The target is serine O-acetyltransferase from Bacteroidales, possibly a single domain of it.

Target sequence: MKAYWWYRYYKLGVKLGFTIGYNSLGYGVLIPHHGTIVVNGNARVGNFAVLHTCTCIAGKKEIGDYLYFSTGSQIVGNINLGDGITVASHSLVNHSEDSNLLLAGVPAVVKRLNYTKWPETDRVYNSRVQRVKTLFNRFYS

Starting nanobody, numbered sequentially rather than by an antibody scheme: QVQLVESGGALVQPGGSLRLSCAASGFPVKYRRSRWYRQAPGKEREWVAGMWKDGNFTSYEDSVKGRFTISRDDARNTVYLQMNSLKPEDTAVYYCNVADFNDYWGQGTQVTVSS

Structure prediction before any mutation:
């Protein structure tokens, strides 16, 4: 039974241009546009990530909640990223960074500290996130 | 109500071992990701080790691989960092982080490796 659904998942990925590990993404992923997205099966990305097209997360790593991963960017290496990371378009992140940062460039560098997590800048989506947080705390507290 | 409390930091000689504890109250550590960070004087805080939500996926900063082990005891609601073969460059305040949607931090425990 699991093998059947893995096969269906694989075939859909080929059709859509996705190579995404089946356990790599957390709850509430937003994929705003269709297009090629690669997420390594040994990567772990937290909840409420936004994955734009032409993005790649390569290799084993942990990335926290609220990743905003803009078009044409890559995260590579045996690294760790905290929560609330925003990666600007066409950037290459190749080293570990803490939380709440704007990263940009090739190689990416910190452009802003204490950067607002992406859901907090979108009133409609922020309410969805808060509702899910409330349900999670109720069931897993 | 909700808190993380680190303990186990001490002065130890090079080559020694320590086990850090991070006890959580007010929420379970199960189903949440756990991480250890450290900050030496005059340096930025750096990631040391991580354990993903299911407890089966762990990762380590290159300089501590093979020496440090992150683990979790769900019954005691505690995250651990076993540190072996300690070096002077491991001297830092060690912080525990437990998160999923919300971000919980302890206040840190001092580890000093000195002859």

All structures and binding outcomes here are computer predictions, not measurements.

The first mutant changes the binder's Arg33 to Asp in CDR1 and Lys53 to Leu in CDR2. Arg33 forms salt bridges with the target's Asp65 and Asp83, and Lys53 hydrogen-bonds to the target's Asn47. The predicted verdict is greatly reduced binding, so the starting design remains the running best. No reliable bound arrangement emerges. An acid facing two target aspartates probably repels them, although the loss of Lys53 may also contribute.

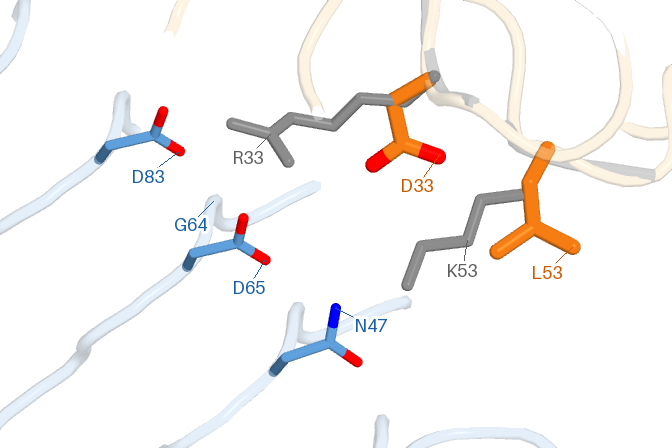
Arg33 to Asp and Lys53 to Leu are overlaid on the earlier pose, with old side chains gray, new ones orange, and target Asn47, Gly64, Asp65 and Asp83 blue. Here and below, any dashes link polar atoms that lie close in one sampled model; the text counts only contacts that most of the models share.

The second mutant changes Asp100 to Leu in CDR3. Asp100 hydrogen-bonds to target Asn47 but lies near the like charge of target Asp65. This binder is predicted to be tighter than the running best and replaces it. Leu100 rests against target Phe136. Relief of repulsion and the new nonpolar contact plausibly outweigh the hydrogen bonds lost here and at binder Arg32 and Ser59.

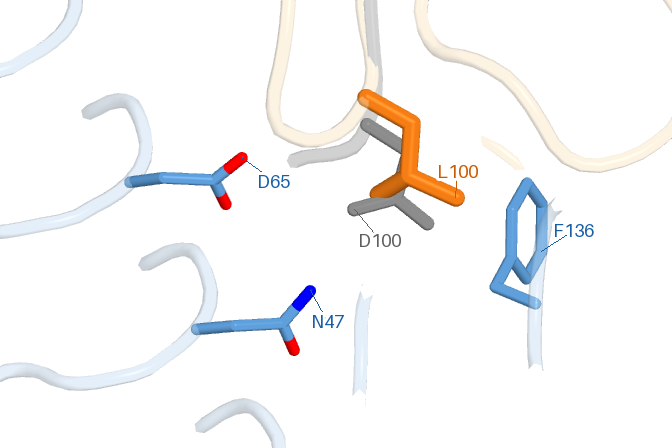
Asp100 to Leu is shown with target Asn47, Asp65 and Phe136.

The next mutant changes Ala99 to Asn and Phe101 to Tyr, both in CDR3. Ala99 only grazes target Asp83, whereas Phe101 nestles among target Asn47, Phe48, Val132, Lys133 and Phe136, its backbone hydrogen-bonded to target Asp65. In the model, this pair strongly disfavors binding, and it is dropped. The binder shifts, Tyr101 meets target Tyr27, Lys133 and Asn137, and binder Arg33 loses its bridge to target Asp83. The phenylalanine's site may accommodate a hydroxyl poorly, but Asn99, now brushing target Asn47, could share the blame.

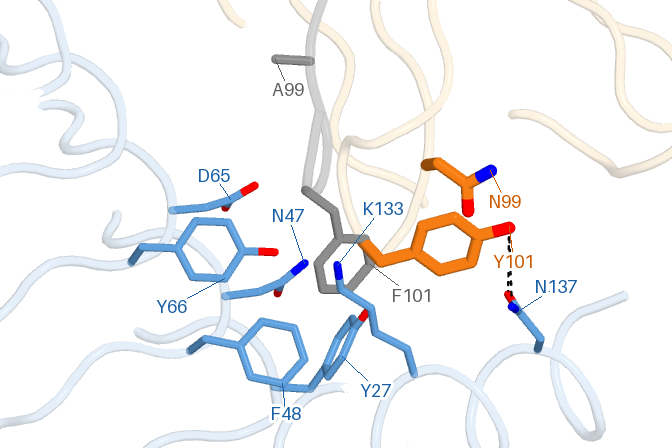
Ala99 to Asn and Phe101 to Tyr are shown with target Tyr27, Asn47, Phe48, Lys133 and Asn137.

In CDR2, the fourth mutant changes Trp52 to Tyr and Ser59 to Tyr. Trp52 lies across target Arg44, Val45, Gly46 and Glu62, while Ser59 makes marginal contact with target Lys60, Glu62 and Asn80. Once these changes are made, the binder is expected to grip far more loosely than the running best. The model cannot place it with confidence. A smaller ring at 52 may cover the target strand less well, or a larger residue at 59 may crowd the interface.

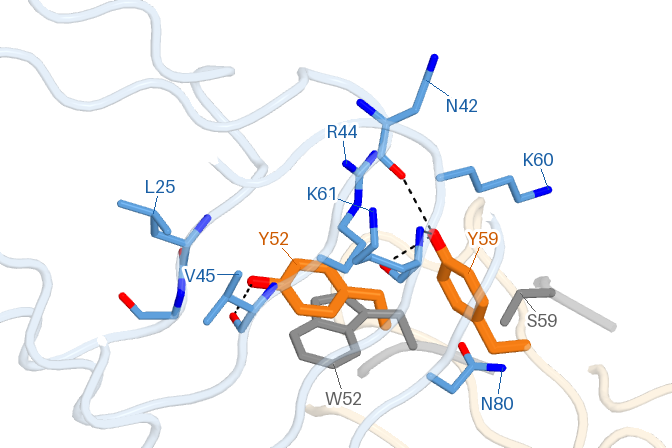
Trp52 to Tyr and Ser59 to Tyr appear with target Asn42, Arg44, Val45, Lys60 and Asn80.

The fifth mutant changes Lys53 to Pro and returns Leu100 to Asp. Lys53 now scarcely reaches target Asn47, and Leu100 contacts target Phe136. Of the two designs, the better predicted binder is the running best, so Leu100 stays. Pro53 makes no lasting contact, Asp100 still meets target Phe136, and binder Arg35 trades target Glu62 and Asn80 for Asp83. The result fits a penalty for restoring negative charge near target Asp65, though proline may also strain CDR2.

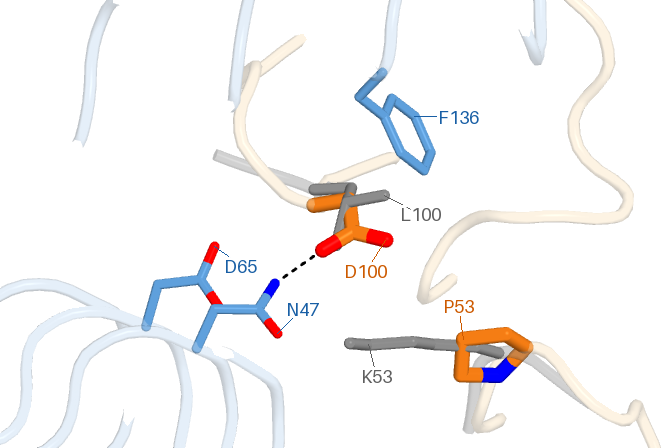
Lys53 to Pro and Leu100 to Asp appear with target Asn47, Asp65 and Phe136.

Another mutant pairs Met51 to Arg in CDR2 with Phe101 to Met. Met51 hydrogen-bonds through its backbone to target Glu62, and Phe101 occupies the site lined by target Phe48, Val132 and Phe136. The takeaway is that predicted binding deteriorates sharply, and neither change is kept. No dependable complex is found. Flexible methionine may be a poor substitute for a flat ring, but the arginine's effect cannot be separated.

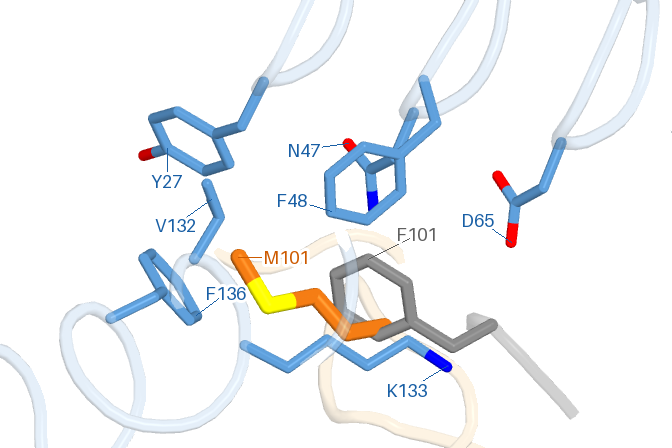
Phe101 to Met is shown with target Asn47, Phe48, Val132, Lys133 and Phe136.

The seventh mutant changes Arg33 to Tyr and Leu100 to Met. Arg33 bridges to target Asp65 and Asp83, and Leu100 leans on target Phe136. The computed verdict is improved binding, and both changes are carried forward. Tyr33 hydrogen-bonds to target Asn47 and Asp65 and lies against Gly64 and Asp65, while Met100 keeps the Phe136 contact. Binder Arg35 leaves target Glu62 and Asn80 to pair with Asp83, and binder Arg32 gains hydrogen bonds to target Asn137 and the Tyr140 backbone. Tyrosine may add packing while Arg35 takes over a lost salt bridge, but neither change can be credited alone.

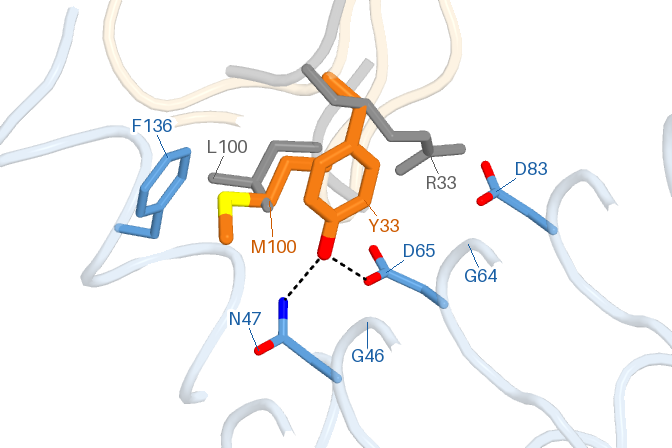
Arg33 to Tyr and Leu100 to Met are shown with target Asn47, Gly64, Asp65, Asp83 and Phe136.

Next come Tyr31 to Trp in CDR1 and Phe57 to Asp in CDR2. Tyr31 touches target Tyr140, and Phe57 covers target Asn42, Arg44, Lys60 and Glu62. This mutant is predicted to be much looser than the running best, which stands. Its placement is uncertain. Aspartate probably cannot replace a ring lying on long side chains, even with positive charges nearby, although the bulk of Trp31 may also matter.

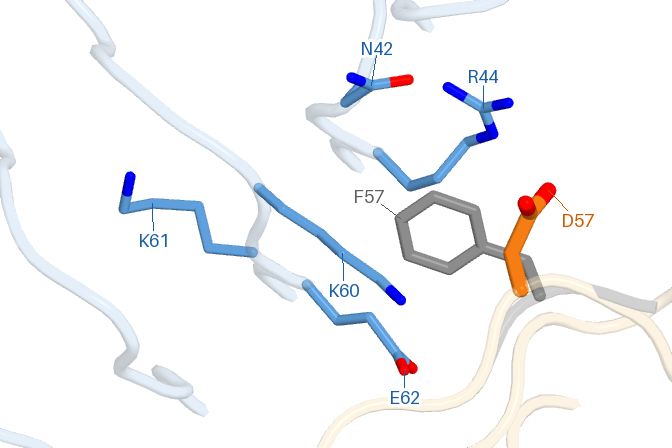
Phe57 to Asp is overlaid on the earlier pose beside target Asn42, Arg44, Lys60, Lys61 and Glu62.

The ninth mutant changes only Arg32 to Leu in CDR1. Arg32 lies along target Phe136 and hydrogen-bonds to target Asn137 and the Tyr140 backbone. This change strongly disfavors binding in the model and is discarded. No convincing bound structure results. Leucine offers nonpolar surface but lacks arginine's reach and hydrogen-bond donors, which likely secure the end of this target helix.

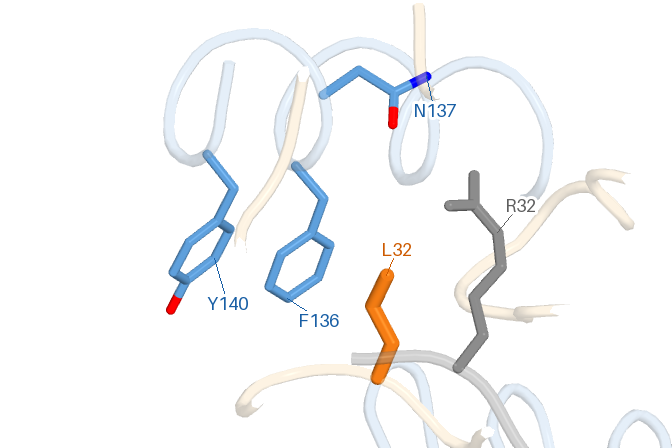
Arg32 to Leu appears with target Phe136, Asn137 and Tyr140.

The tenth mutant changes Tyr31 to Phe, at the contact with target Tyr140. With this change made, the binder is expected to grip about as tightly as the running best, which is retained. Phe31 keeps the same contact, suggesting that the hydroxyl contributes little.

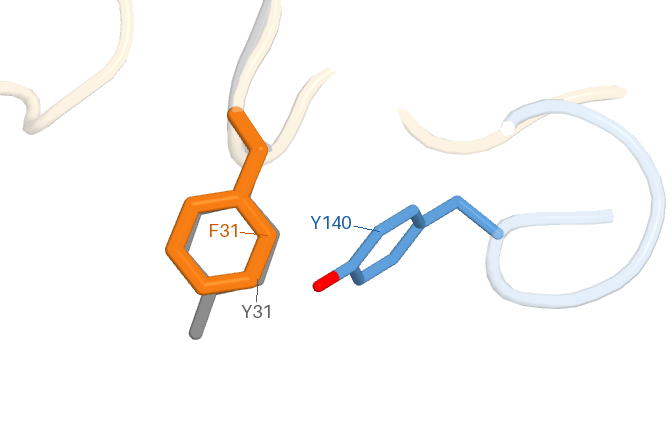
Tyr31 to Phe is shown beside target Tyr140.

The following mutant combines Tyr31 to Phe with Asp103 to Glu in CDR3. Tyr31 rests on target Tyr140, and Asp103 sits near the like charge of target Asp83. Between this mutant and the running best, the better predicted binder is the mutant, so both changes are adopted. Phe31 preserves the ring contact, and Glu103, though still near Asp83, hydrogen-bonds to target Ser99. Binder Phe101 gains a backbone hydrogen bond to target Tyr66, and binder Asn102 switches from target Asn137 to Lys133. Because Phe31 alone is neutral, the gain probably comes from glutamate's longer reach.

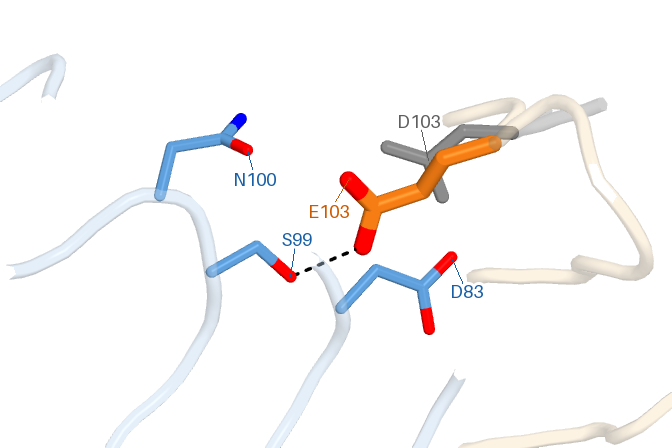
Asp103 to Glu is shown with target Asp83, Ser99 and Asn100.

The twelfth mutant changes Arg35 to Asn in CDR1 and Gly50 to Asn in CDR2. Arg35 forms a salt bridge with target Asp83, while Gly50 skims target Glu62 and Asn80. The upshot is a steep fall in predicted binding, leaving the running best in place. The model finds no trustworthy arrangement. Asparagine cannot preserve the salt bridge, and a side chain at 50 may lack room.

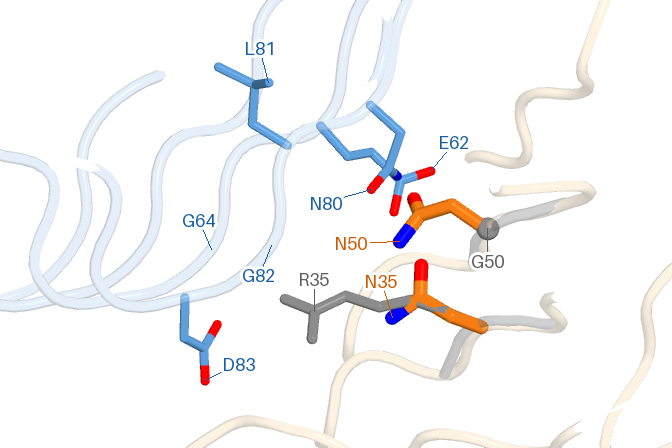
Arg35 to Asn and Gly50 to Asn are overlaid on the earlier pose near target Glu62, Asn80 and Asp83.

The thirteenth mutant changes Gly50 to Tyr and Ser59 to Arg. Gly50 lightly touches target Glu62 and Asn80, and Ser59 hydrogen-bonds to that same glutamate. The modelled verdict is much reduced binding, and the pair is set aside. Yet Tyr50 contacts and hydrogen-bonds to target Glu62, while Arg59 forms a salt bridge with it and touches target Asn80. These contacts do not explain the decline. The added bulk may displace neighbours, since binder Trp47, Trp52 and Phe57 lose contact with target Ile79, Ile63 and Asn42, respectively.

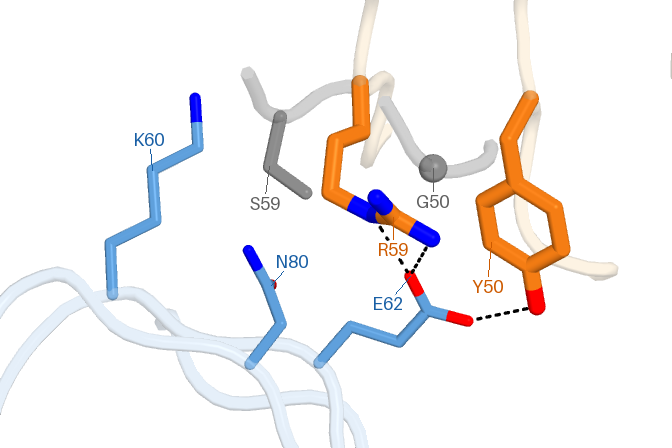
Gly50 to Tyr and Ser59 to Arg appear with target Lys60, Glu62 and Asn80.

The next mutant returns Tyr33 to Arg and changes Met100 to Asn. Tyr33 hydrogen-bonds to target Asn47 and Asp65, and Met100 contacts target Phe136. This binder is predicted to be on par with the running best and does not replace it. Arg33 pairs with target Asp83, binder Arg35 returns to target Glu62 and Asn80, and the new Asn100 touches target Phe136 while hydrogen-bonding to Asn47. The two networks appear comparable, suggesting that position 100 may need neutrality more than hydrophobicity.

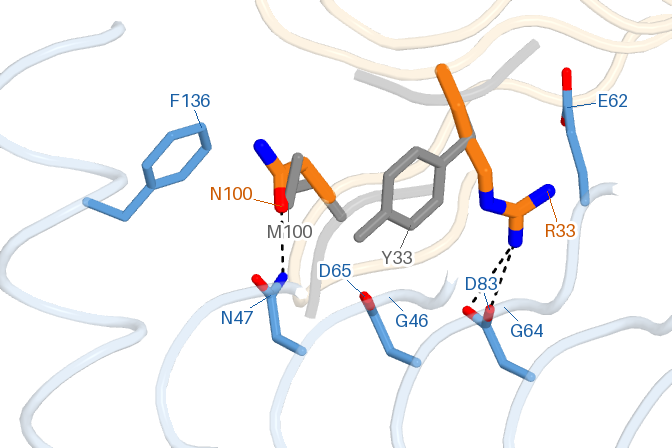
Tyr33 to Arg and Met100 to Asn are shown with target Asn47, Glu62, Asp65, Asp83 and Phe136.

The fifteenth mutant changes Phe101 to Tyr alone. Phe101 sits among target Asn47, Phe48, Val132, Lys133 and Phe136, with backbone hydrogen bonds to target Asp65 and Tyr66. This change is predicted to disfavor binding heavily and is not kept. No well-defined complex emerges. The added hydroxyl is the only difference, so the site is probably too tight or too nonpolar for it, consistent with the earlier Tyr101 mutant.

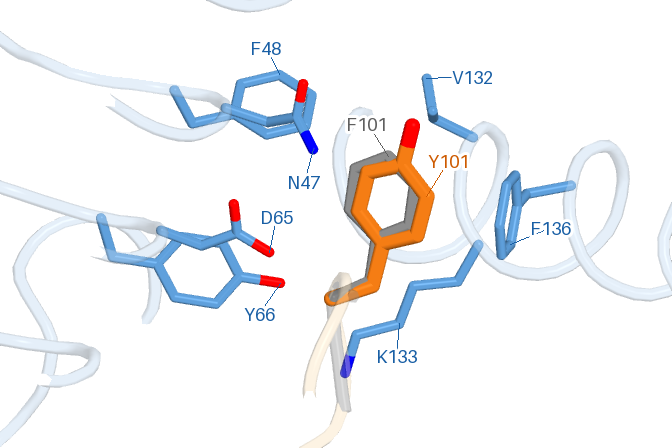
Phe101 to Tyr is overlaid on the earlier pose among target Asn47, Phe48, Val132, Lys133 and Phe136.

The overall best design is the eleventh mutant, which differs from the start by Tyr31 to Phe, Arg33 to Tyr, Asp100 to Met and Asp103 to Glu. It is predicted to bind far better than the starting nanobody, and its interface is modelled with confidence.

Final sequence: QVQLVESGGALVQPGGSLRLSCAASGFPVKFRYSRWYRQAPGKEREWVAGMWKDGNFTSYEDSVKGRFTISRDDARNTVYLQMNSLKPEDTAVYYCNVAMFNEYWGQGTQVTVSS

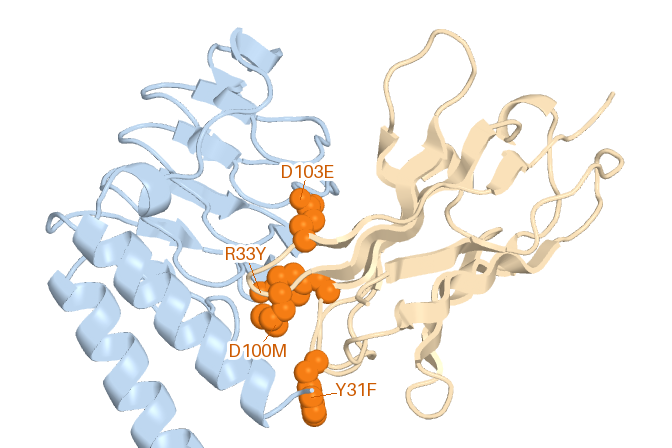
The whole final complex shows the target in pale blue and the binder in pale orange, with side chains that differ from the start as orange spheres.

Against this target, the predictions favor aromatic anchors supported by well-placed polar groups. The clearest binder requirements, each isolated by a single change, are phenylalanine at 101, against target Phe48, Val132 and Phe136, and arginine at 32, reaching target Asn137 and Tyr140. Binder Trp52 and Phe57 on the target's strands and loops, and Arg35 beside its acidic residues, also appear worth keeping, though that evidence comes from paired changes. Elsewhere on the binder, the predictions favor an uncharged residue at 100 and glutamate over aspartate at 103, and they accept tyrosine or arginine at 33 and phenylalanine or tyrosine at 31. They argue against a hydroxyl on the ring at 101 and aspartate at 100. Less certainly, they also argue against aspartate at 33 or 57 and against enlarging Gly50 and Ser59, even when the larger side chains make attractive contacts of their own.